A nanobody against a glutaredoxin domain-containing protein

The target is a glutaredoxin domain-containing protein, with this sequence: MKAVVWSKPACPYCDKAKNLLKNKGIEYEEKNIAEGHKIQDLLELVPNARTMPQIWLDGEHLGGYHELEKKLNS

The starting design is this nanobody: QVQLQESGGGLVQPGGSLRLSCAASGRTDDDYSDGWFRQAPGKGREFVASILEIFGLTDYTDSVKGRFTISRDNAKNTMYLQMNNLKPEDTATYYCARAKLGYYRLKISEVKHWGQGTQVTVSS

Folding the sequences together gives this model.
């Protein structure tokens, strides 16, 4: 299982999402918009994104932390 | 089509405060990031602050952190820069800027629209 996490600075739910993935042993790539990742690249994938994080698991866009939590704890 | 107009500059003593405004007019279909740049005499135009409305983020150059606050009133389509504890090194022409969404911090090369500039002079 592999995840992609789009994140922003000072983002508690981003931290929660990364911790959840780490605790489940799921490898992830983080795309923090403060670290050279273009916001337009995110909006091309999710035009209505208004919050962070935005999470993919095995290529499926789940949404944010709560959607990740529901997926992984079900 | 987008026009930006700054106001609120002036002469203040060190330690004083000013509030800059940037009123935007016109329509656009693109998402934007707004911000402030400044240019001191003999220097290049440098980033001061930005507001990334889509994610509720602000960013500041290090030299103004804790002293300057960027904000936005969407009903008035107006951006503000509250400048507190002003120092002589803050003396510059301040420009509001609108850029297409790209990176977290605005880059001068990404700015699509500039205001005309407003002078801020901090004199001891």
């Amino acid at each position: 299982m592999k995840a992609v996490v789009w994140s922003k600075p000072a983002c508690p739910y981003c931290d929660k999402a990364k911790n959840l993935l780490k605790n489940k042993g799921i490898e992830y790539e983080e795309k923090n918009i403060a670290e050279g990742h273009k916001i337009q690249d995110l909006l091309e994938l999710v035009p209505n994104a208004r919050t962070m994080p935005q999470i993919w698991l095995d290529g499926e866009h789940l949404g944010g932390y709560h959607e990740l939590e529901k997926k992984l704890n079900s | 089509q987008v026009q930006l107009q700054e106001s609120g500059g002036g002469l203040v003593q060190p330690g004083g405060s000013l509030r800059l405004s940037c009123a935007a007019s016109g329509r656009t279909d693109d998402d934007y990031s707004d911000g402030w740049f400044r240019q001191a005499p003999g220097k290049g135009r440098e980033f001061v602050a930005s507001i990334l409305e889509i994610f509720g983020l602000t960013d500041y150059t290090d030299s103004v952190k804790g002293r300057f606050t960027i904000s936005r009133d969407n009903a008035k389509n107006t951006m503000y820069l509250q400048m507190n504890n002003l120092k002589p090194e803050d003396t510059a022409t301040y420009y509001c800027a609108r850029a297409k969404l790209g990176y977290y911090r605005l880059k001068i090369s990404e700015v699509k629209h500039w205001g005309q500039g407003t002078q801020v002079t901090v004199s001891s």

Residues are numbered sequentially along each chain, not by an antibody scheme. All structures and binding outcomes here are computed, and none has been checked by experiment.

The binder grips mostly target loops, plus the helix holding Ile39 and Gln40. In its CDR2, Phe55 hydrogen-bonds through backbone to target Lys8 and lies against Ile39 and the Ala49 to Met52 loop, flanked by binder Leu52, Ile54 and Leu57. In CDR3, binder residues 101 to 104 follow the target from Gln40 back to Ile33. Each step is judged against the reference, the best design so far.

What do Gly56Asp and Gly102Ile do? The pair is computed to be favorable and becomes the reference. In CDR3, Gly102 offers only a backbone hydrogen bond to target Ile39. Isoleucine keeps it, adds another to Gln40, and rests against Lys38 and Gln40. CDR2 position 56 has no steady contact either way, so Ile102 is the likelier contributor, though it is not tested alone.

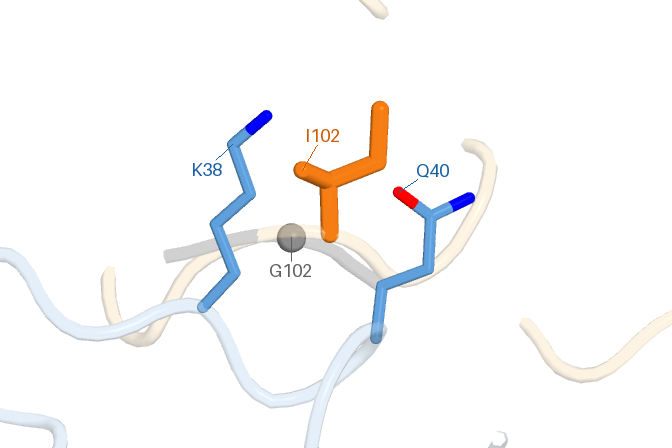
Gly102Ile beside target Lys38 and Gln40, with the old side chain gray, the new one orange and target residues blue. In every panel, a dashed line is a polar contact in that particular model; the discussion ignores those that don't recur across predictions.

How about Ile54Val, Phe55Tyr and Tyr103Arg? Predicted binding is about the same, and the reference stays. Val54 still meets target Arg50, and Tyr55 keeps a ring in place, trading Ala49 for Leu42 and adding a backbone bond to Arg50. Binder Asp31 gains a salt bridge to Arg50, but Arg103 puts positive charge near target Lys38. Gains and costs may cancel.

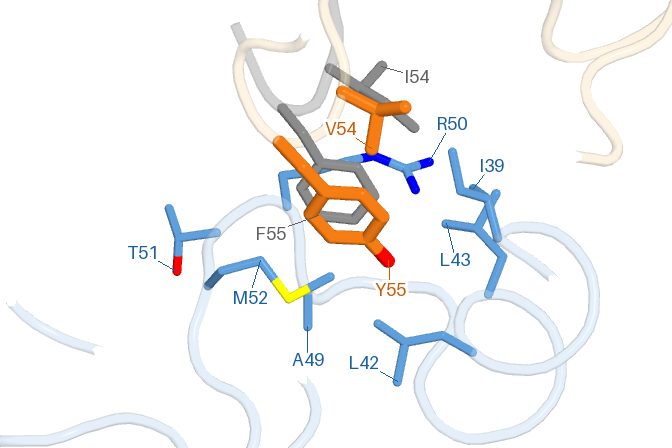
Phe55Tyr and Ile54Val with target Ile39, Leu42 and Ala49 to Met52.

What follows from Phe55Met, Leu57Gln and Tyr103Gln? They are predicted to diminish binding sharply, and no reliable pose emerges. The rings against target Met52 and Lys38 give way to flexible chains, and the leucine against Lys8 and Ile33 turns polar. Lost nonpolar packing is a plausible cause.

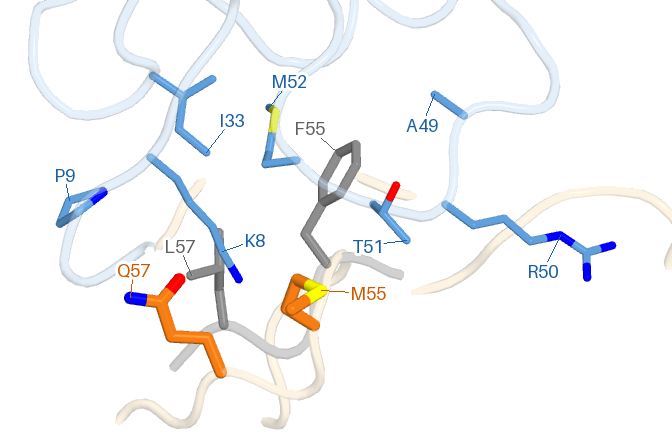
Phe55Met and Leu57Gln with target Lys8, Ile33 and Ala49 to Met52.

And Ile54Phe, Lys100Arg and Tyr103Lys? This set is computed to be strongly unfavorable, leaving the pose uncertain. In the reference, Ile54 lies on target Arg50, Lys100 grazes Gln40 and Tyr103 covers Lys38. A bulkier residue 54 may crowd the site. Charge at 103 is a weak explanation by itself, since the arginine variant held level.

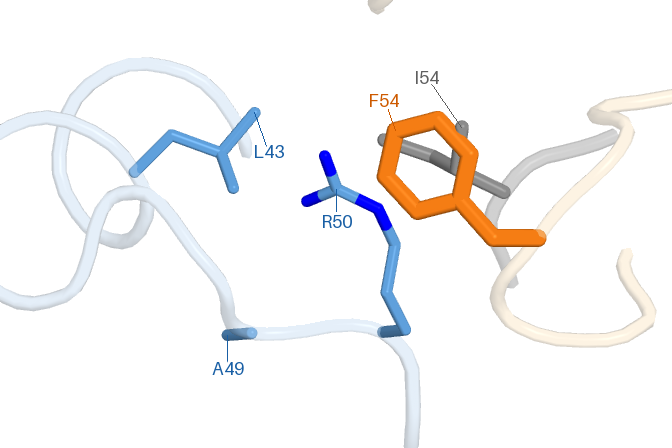
Ile54Phe near target Leu43, Ala49 and Arg50.

Where do Leu57Phe, Leu101Ile and Tyr104Ser lead? They are predicted to boost binding and form the new reference. Phe57 leaves target Lys8 to cover Pro9, Ile33 and Ala34, while Ser104 gives up Ala34 and hydrogen-bonds to the Ile33 backbone. One ring seems to take over this nonpolar patch from another. Ile101 adds target Leu43 to its Ile39 contact, and binder Asp31 pairs with Arg50. No single change can claim the gain.

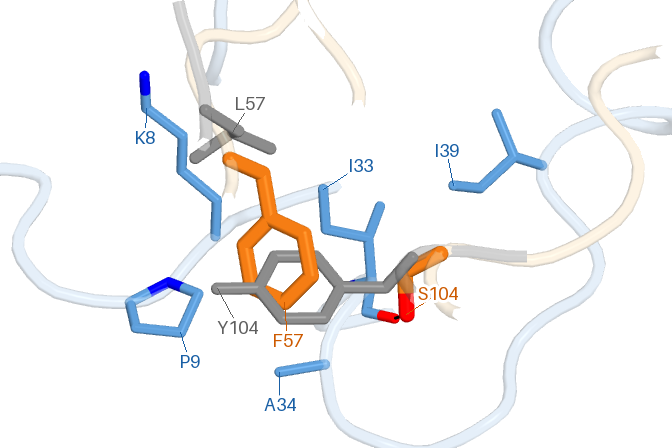
Tyr104Ser and Leu57Phe around target Pro9, Ile33 and Ala34.

What happens with Asp56Glu, Ile101Trp and Ser104Ile? Predicted binding falls steeply, with no dependable placement. Asp56 only brushes target Lys8, so the other changes look more suspect: tryptophan may be too large beside Ile39 and Leu43, and isoleucine lacks the hydroxyl that serine can offer the Ile33 backbone.

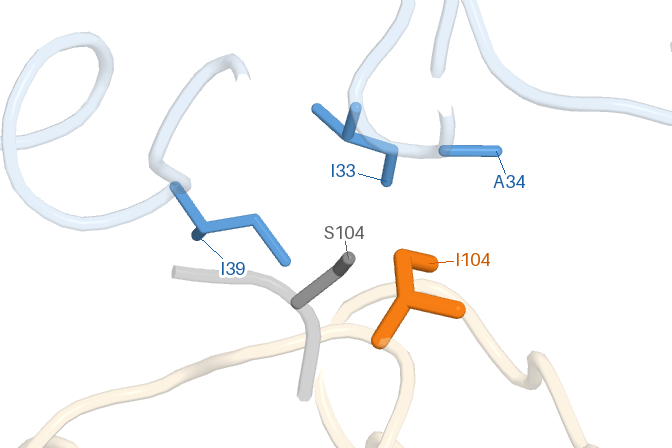
Ser104Ile near target Ile33, Ala34 and Ile39.

How do Ile54Val, Ile102Leu and Tyr103Leu fare? The trio is computed to be highly unfavorable and yields no trustworthy pose. Val54 was tolerated earlier, which points tentatively to CDR3. Leucine branches differently from the isoleucine against target Lys38, and at 103 it lacks the flat ring that spans Gly36 to Lys38.

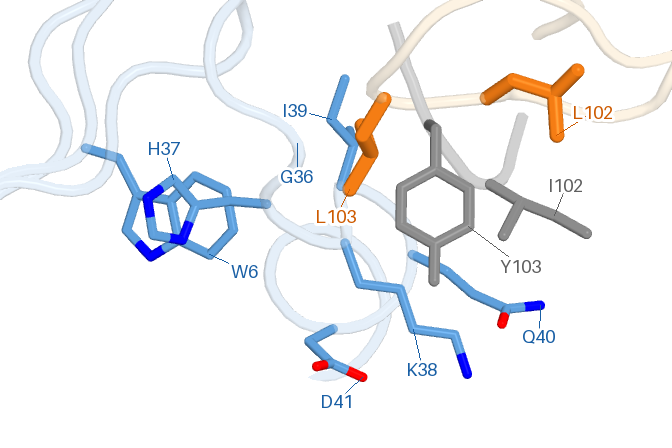
Tyr103Leu and Ile102Leu, laid onto the reference pose, with target Gly36 to Gln40.

What comes of Leu52Gln and Phe57Tyr? They are predicted to diminish binding greatly, and the binder cannot be placed with confidence. Leu52 lightly touches target Ile33 and Ile39, while Phe57 covers Pro9, Ile33 and Ala34. Both changes bring polar groups to nonpolar surfaces, where they may lose water without finding a partner.

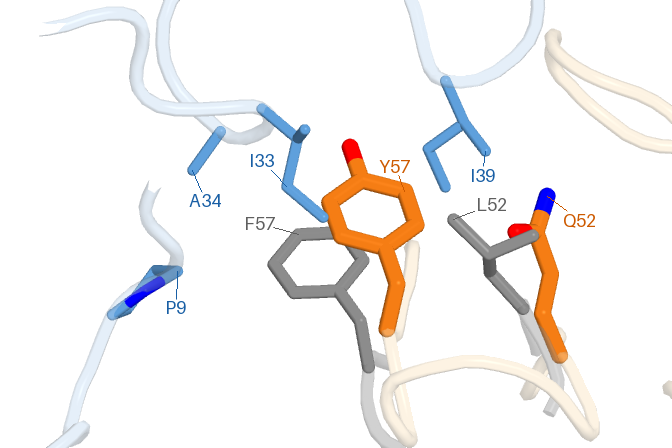
Phe57Tyr and Leu52Gln with target Pro9, Ile33, Ala34 and Ile39.

What about Phe55Asp, Phe57Arg and Ile101Val? The result is computed to be very unfavorable, without a settled pose. Charges replace the rings on target Ile39 and Met52 and on Pro9 and Ile33, and valine shortens the reach toward Leu43. Burying charge against such surfaces is probably costly.

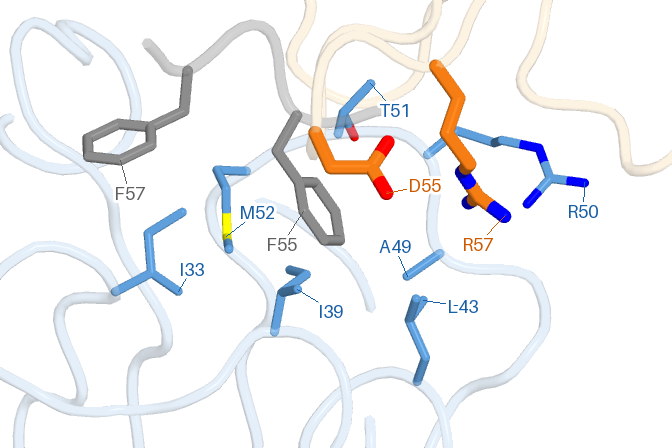
Phe55Asp and Phe57Arg with target Ile33, Ile39, Leu43 and Ala49 to Met52.

How does the design take Leu52Phe and Ile102Lys? Predicted binding drops heavily, and the pose is again unresolved. Lysine at 102 would set a positive charge where isoleucine leans on target Lys38, and a ring at 52 may not fit beside Ile33 and Ile39.

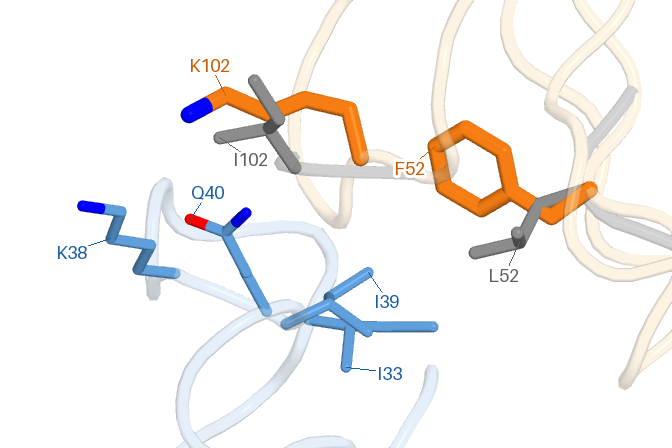
Ile102Lys and Leu52Phe, laid onto the reference pose, with target Ile33 and Lys38 to Gln40.

And Leu52Glu with Tyr103Phe? These are computed to be strongly unfavorable, with no credible pose. Phenylalanine retains the ring that lies along target Gly36 to Lys38, so suspicion falls more on the new charge near Ile33 and Ile39, though the lost hydroxyl may matter too.

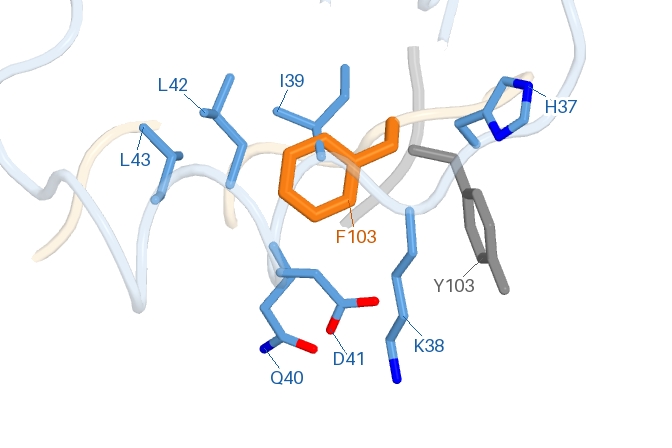
Tyr103Phe, laid onto the reference pose, with target His37 to Leu43.

What do Ser33Ile, Ala99Gly and Ser109Glu bring? Together they are predicted to boost binding, and all enter the reference. None of these binder positions, 33 in CDR1 and the others in CDR3, steadily touches the target before or after. Contacts do not explain the gain, although an effect on loop shape is possible.

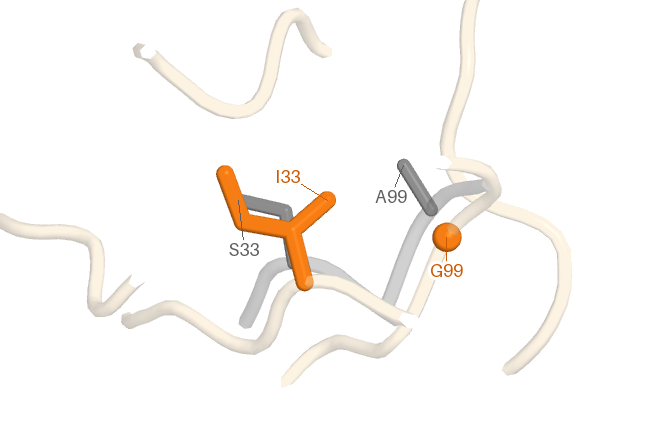
Ser33Ile and Ala99Gly, with no target residue close enough to draw.

What is the effect of Phe55Val and Tyr103His? The pair is computed to be unfavorable. Val55 holds target Lys8, Ile39, Arg50 and Met52 but loses Leu42, Leu43, Ala49 and Thr51, while His103 retains only Lys38. Binder Leu52 and Asp56 gain contacts, but Ile101 and Ile102 lose some. The smaller side chains apparently leave too much uncovered.

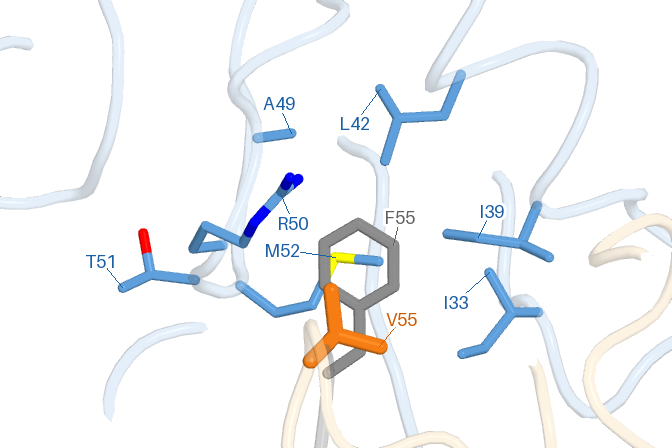
Phe55Val with target Ile39, Leu42 and Ala49 to Met52.

Where do Phe57Ala and Ile102Gly leave the design? They are predicted to diminish binding severely. Ala57 loses target Pro9 and Ala34 and scarcely reaches Ile33, while Gly102 keeps only its backbone bond to Ile39. Both remove packing gained in earlier steps, supporting the idea that it matters.

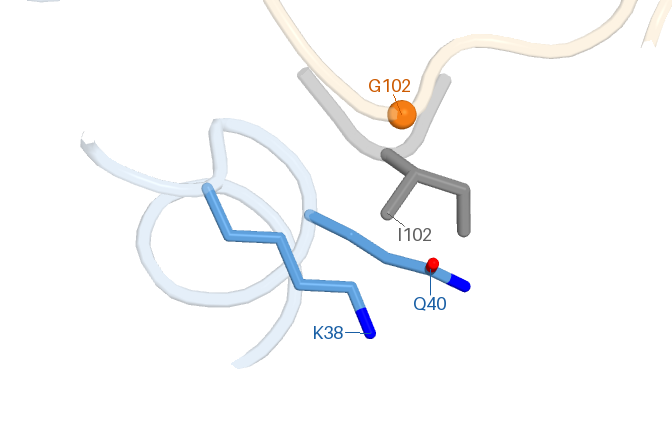
Ile102Gly beside target Lys38 and Gln40.

How about Tyr103Ile and Ser104Glu? The combination is computed to be highly unfavorable. Ile103 keeps target Lys38 but not Gly36 or His37. Glu104 touches Ala34 instead of Ile33 and loses the hydrogen bond, perhaps because a carboxylate cannot donate one as serine can.

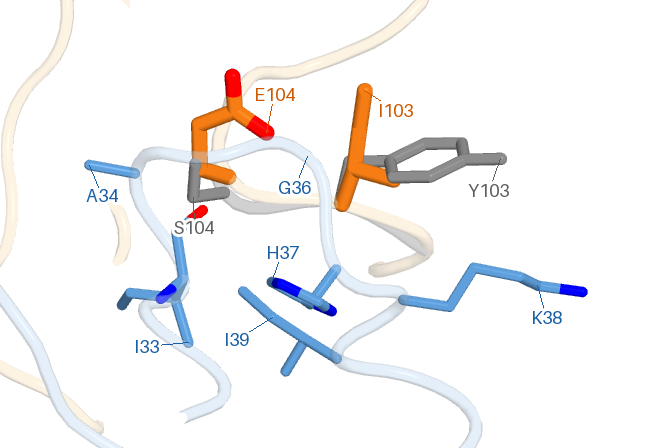
Tyr103Ile and Ser104Glu with target Ile33, Ala34 and Gly36 to Ile39.

What results from Phe55Pro and Ile102Val? Predicted binding declines sharply. Pro55 retains only target Ile39 and Met52, losing the Lys8 hydrogen bond, and binder Asp31 parts from Arg50. Val102 keeps its backbone bonds and Lys38 but no longer leans on Gln40. The larger losses implicate proline, which is short and constrains the backbone.

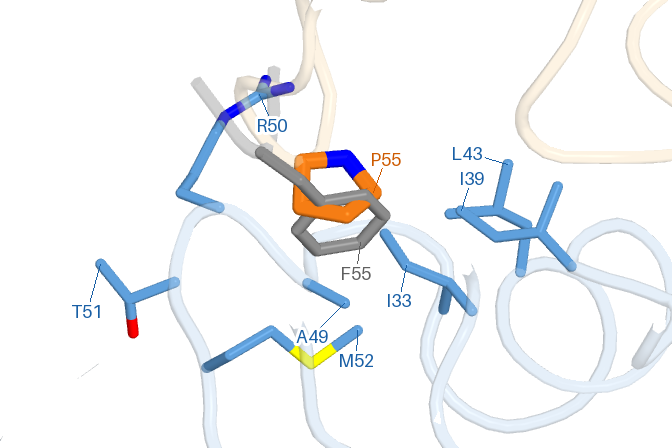
Phe55Pro with target Ile39, Leu43 and Ala49 to Met52.

The best design overall carries Ser33Ile, Gly56Asp, Leu57Phe, Ala99Gly, Leu101Ile, Gly102Ile, Tyr104Ser and Ser109Glu. It is predicted to bind far better than the start, with a confidently modelled interface.

Its sequence is: QVQLQESGGGLVQPGGSLRLSCAASGRTDDDYIDGWFRQAPGKGREFVASILEIFDFTDYTDSVKGRFTISRDNAKNTMYLQMNNLKPEDTATYYCARGKIIYSRLKIEEVKHWGQGTQVTVSS

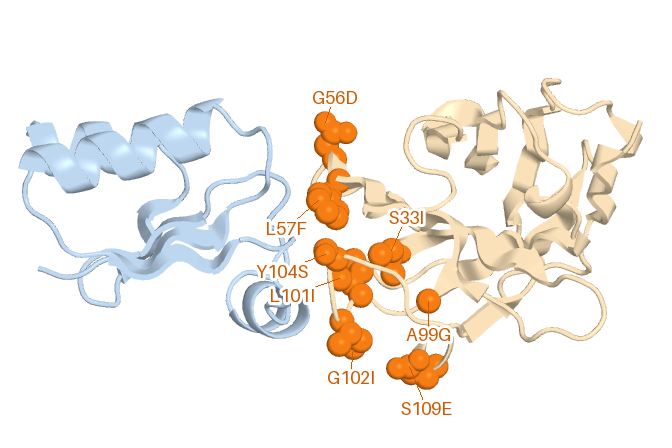
The final complex, with the target pale blue, the binder pale orange and side chains that differ from the start as orange spheres.

So what does this target want? Because changes came in groups, each preference is an inference. The predictions favor an aromatic ring at binder position 55, among target Ile39, Leu42, Leu43 and Ala49 to Met52, and phenylalanine at 57 over Pro9, Ile33 and Ala34. They favor isoleucine at 101 against Ile39 and Leu43, and at 102 against Lys38 and Gln40, with backbone bonds to Ile39 and Gln40. Tyrosine suits 103 along Gly36 to Lys38, and a small hydrogen-bonding serine suits 104. At target Arg50, they favor binder Asp31 and a modest aliphatic residue at 54. They argue against replacing binder Leu52, shrinking or charging the rings at 55 and 57, adding bulk at 54, 101 or 104, and placing lysine or glycine at 102.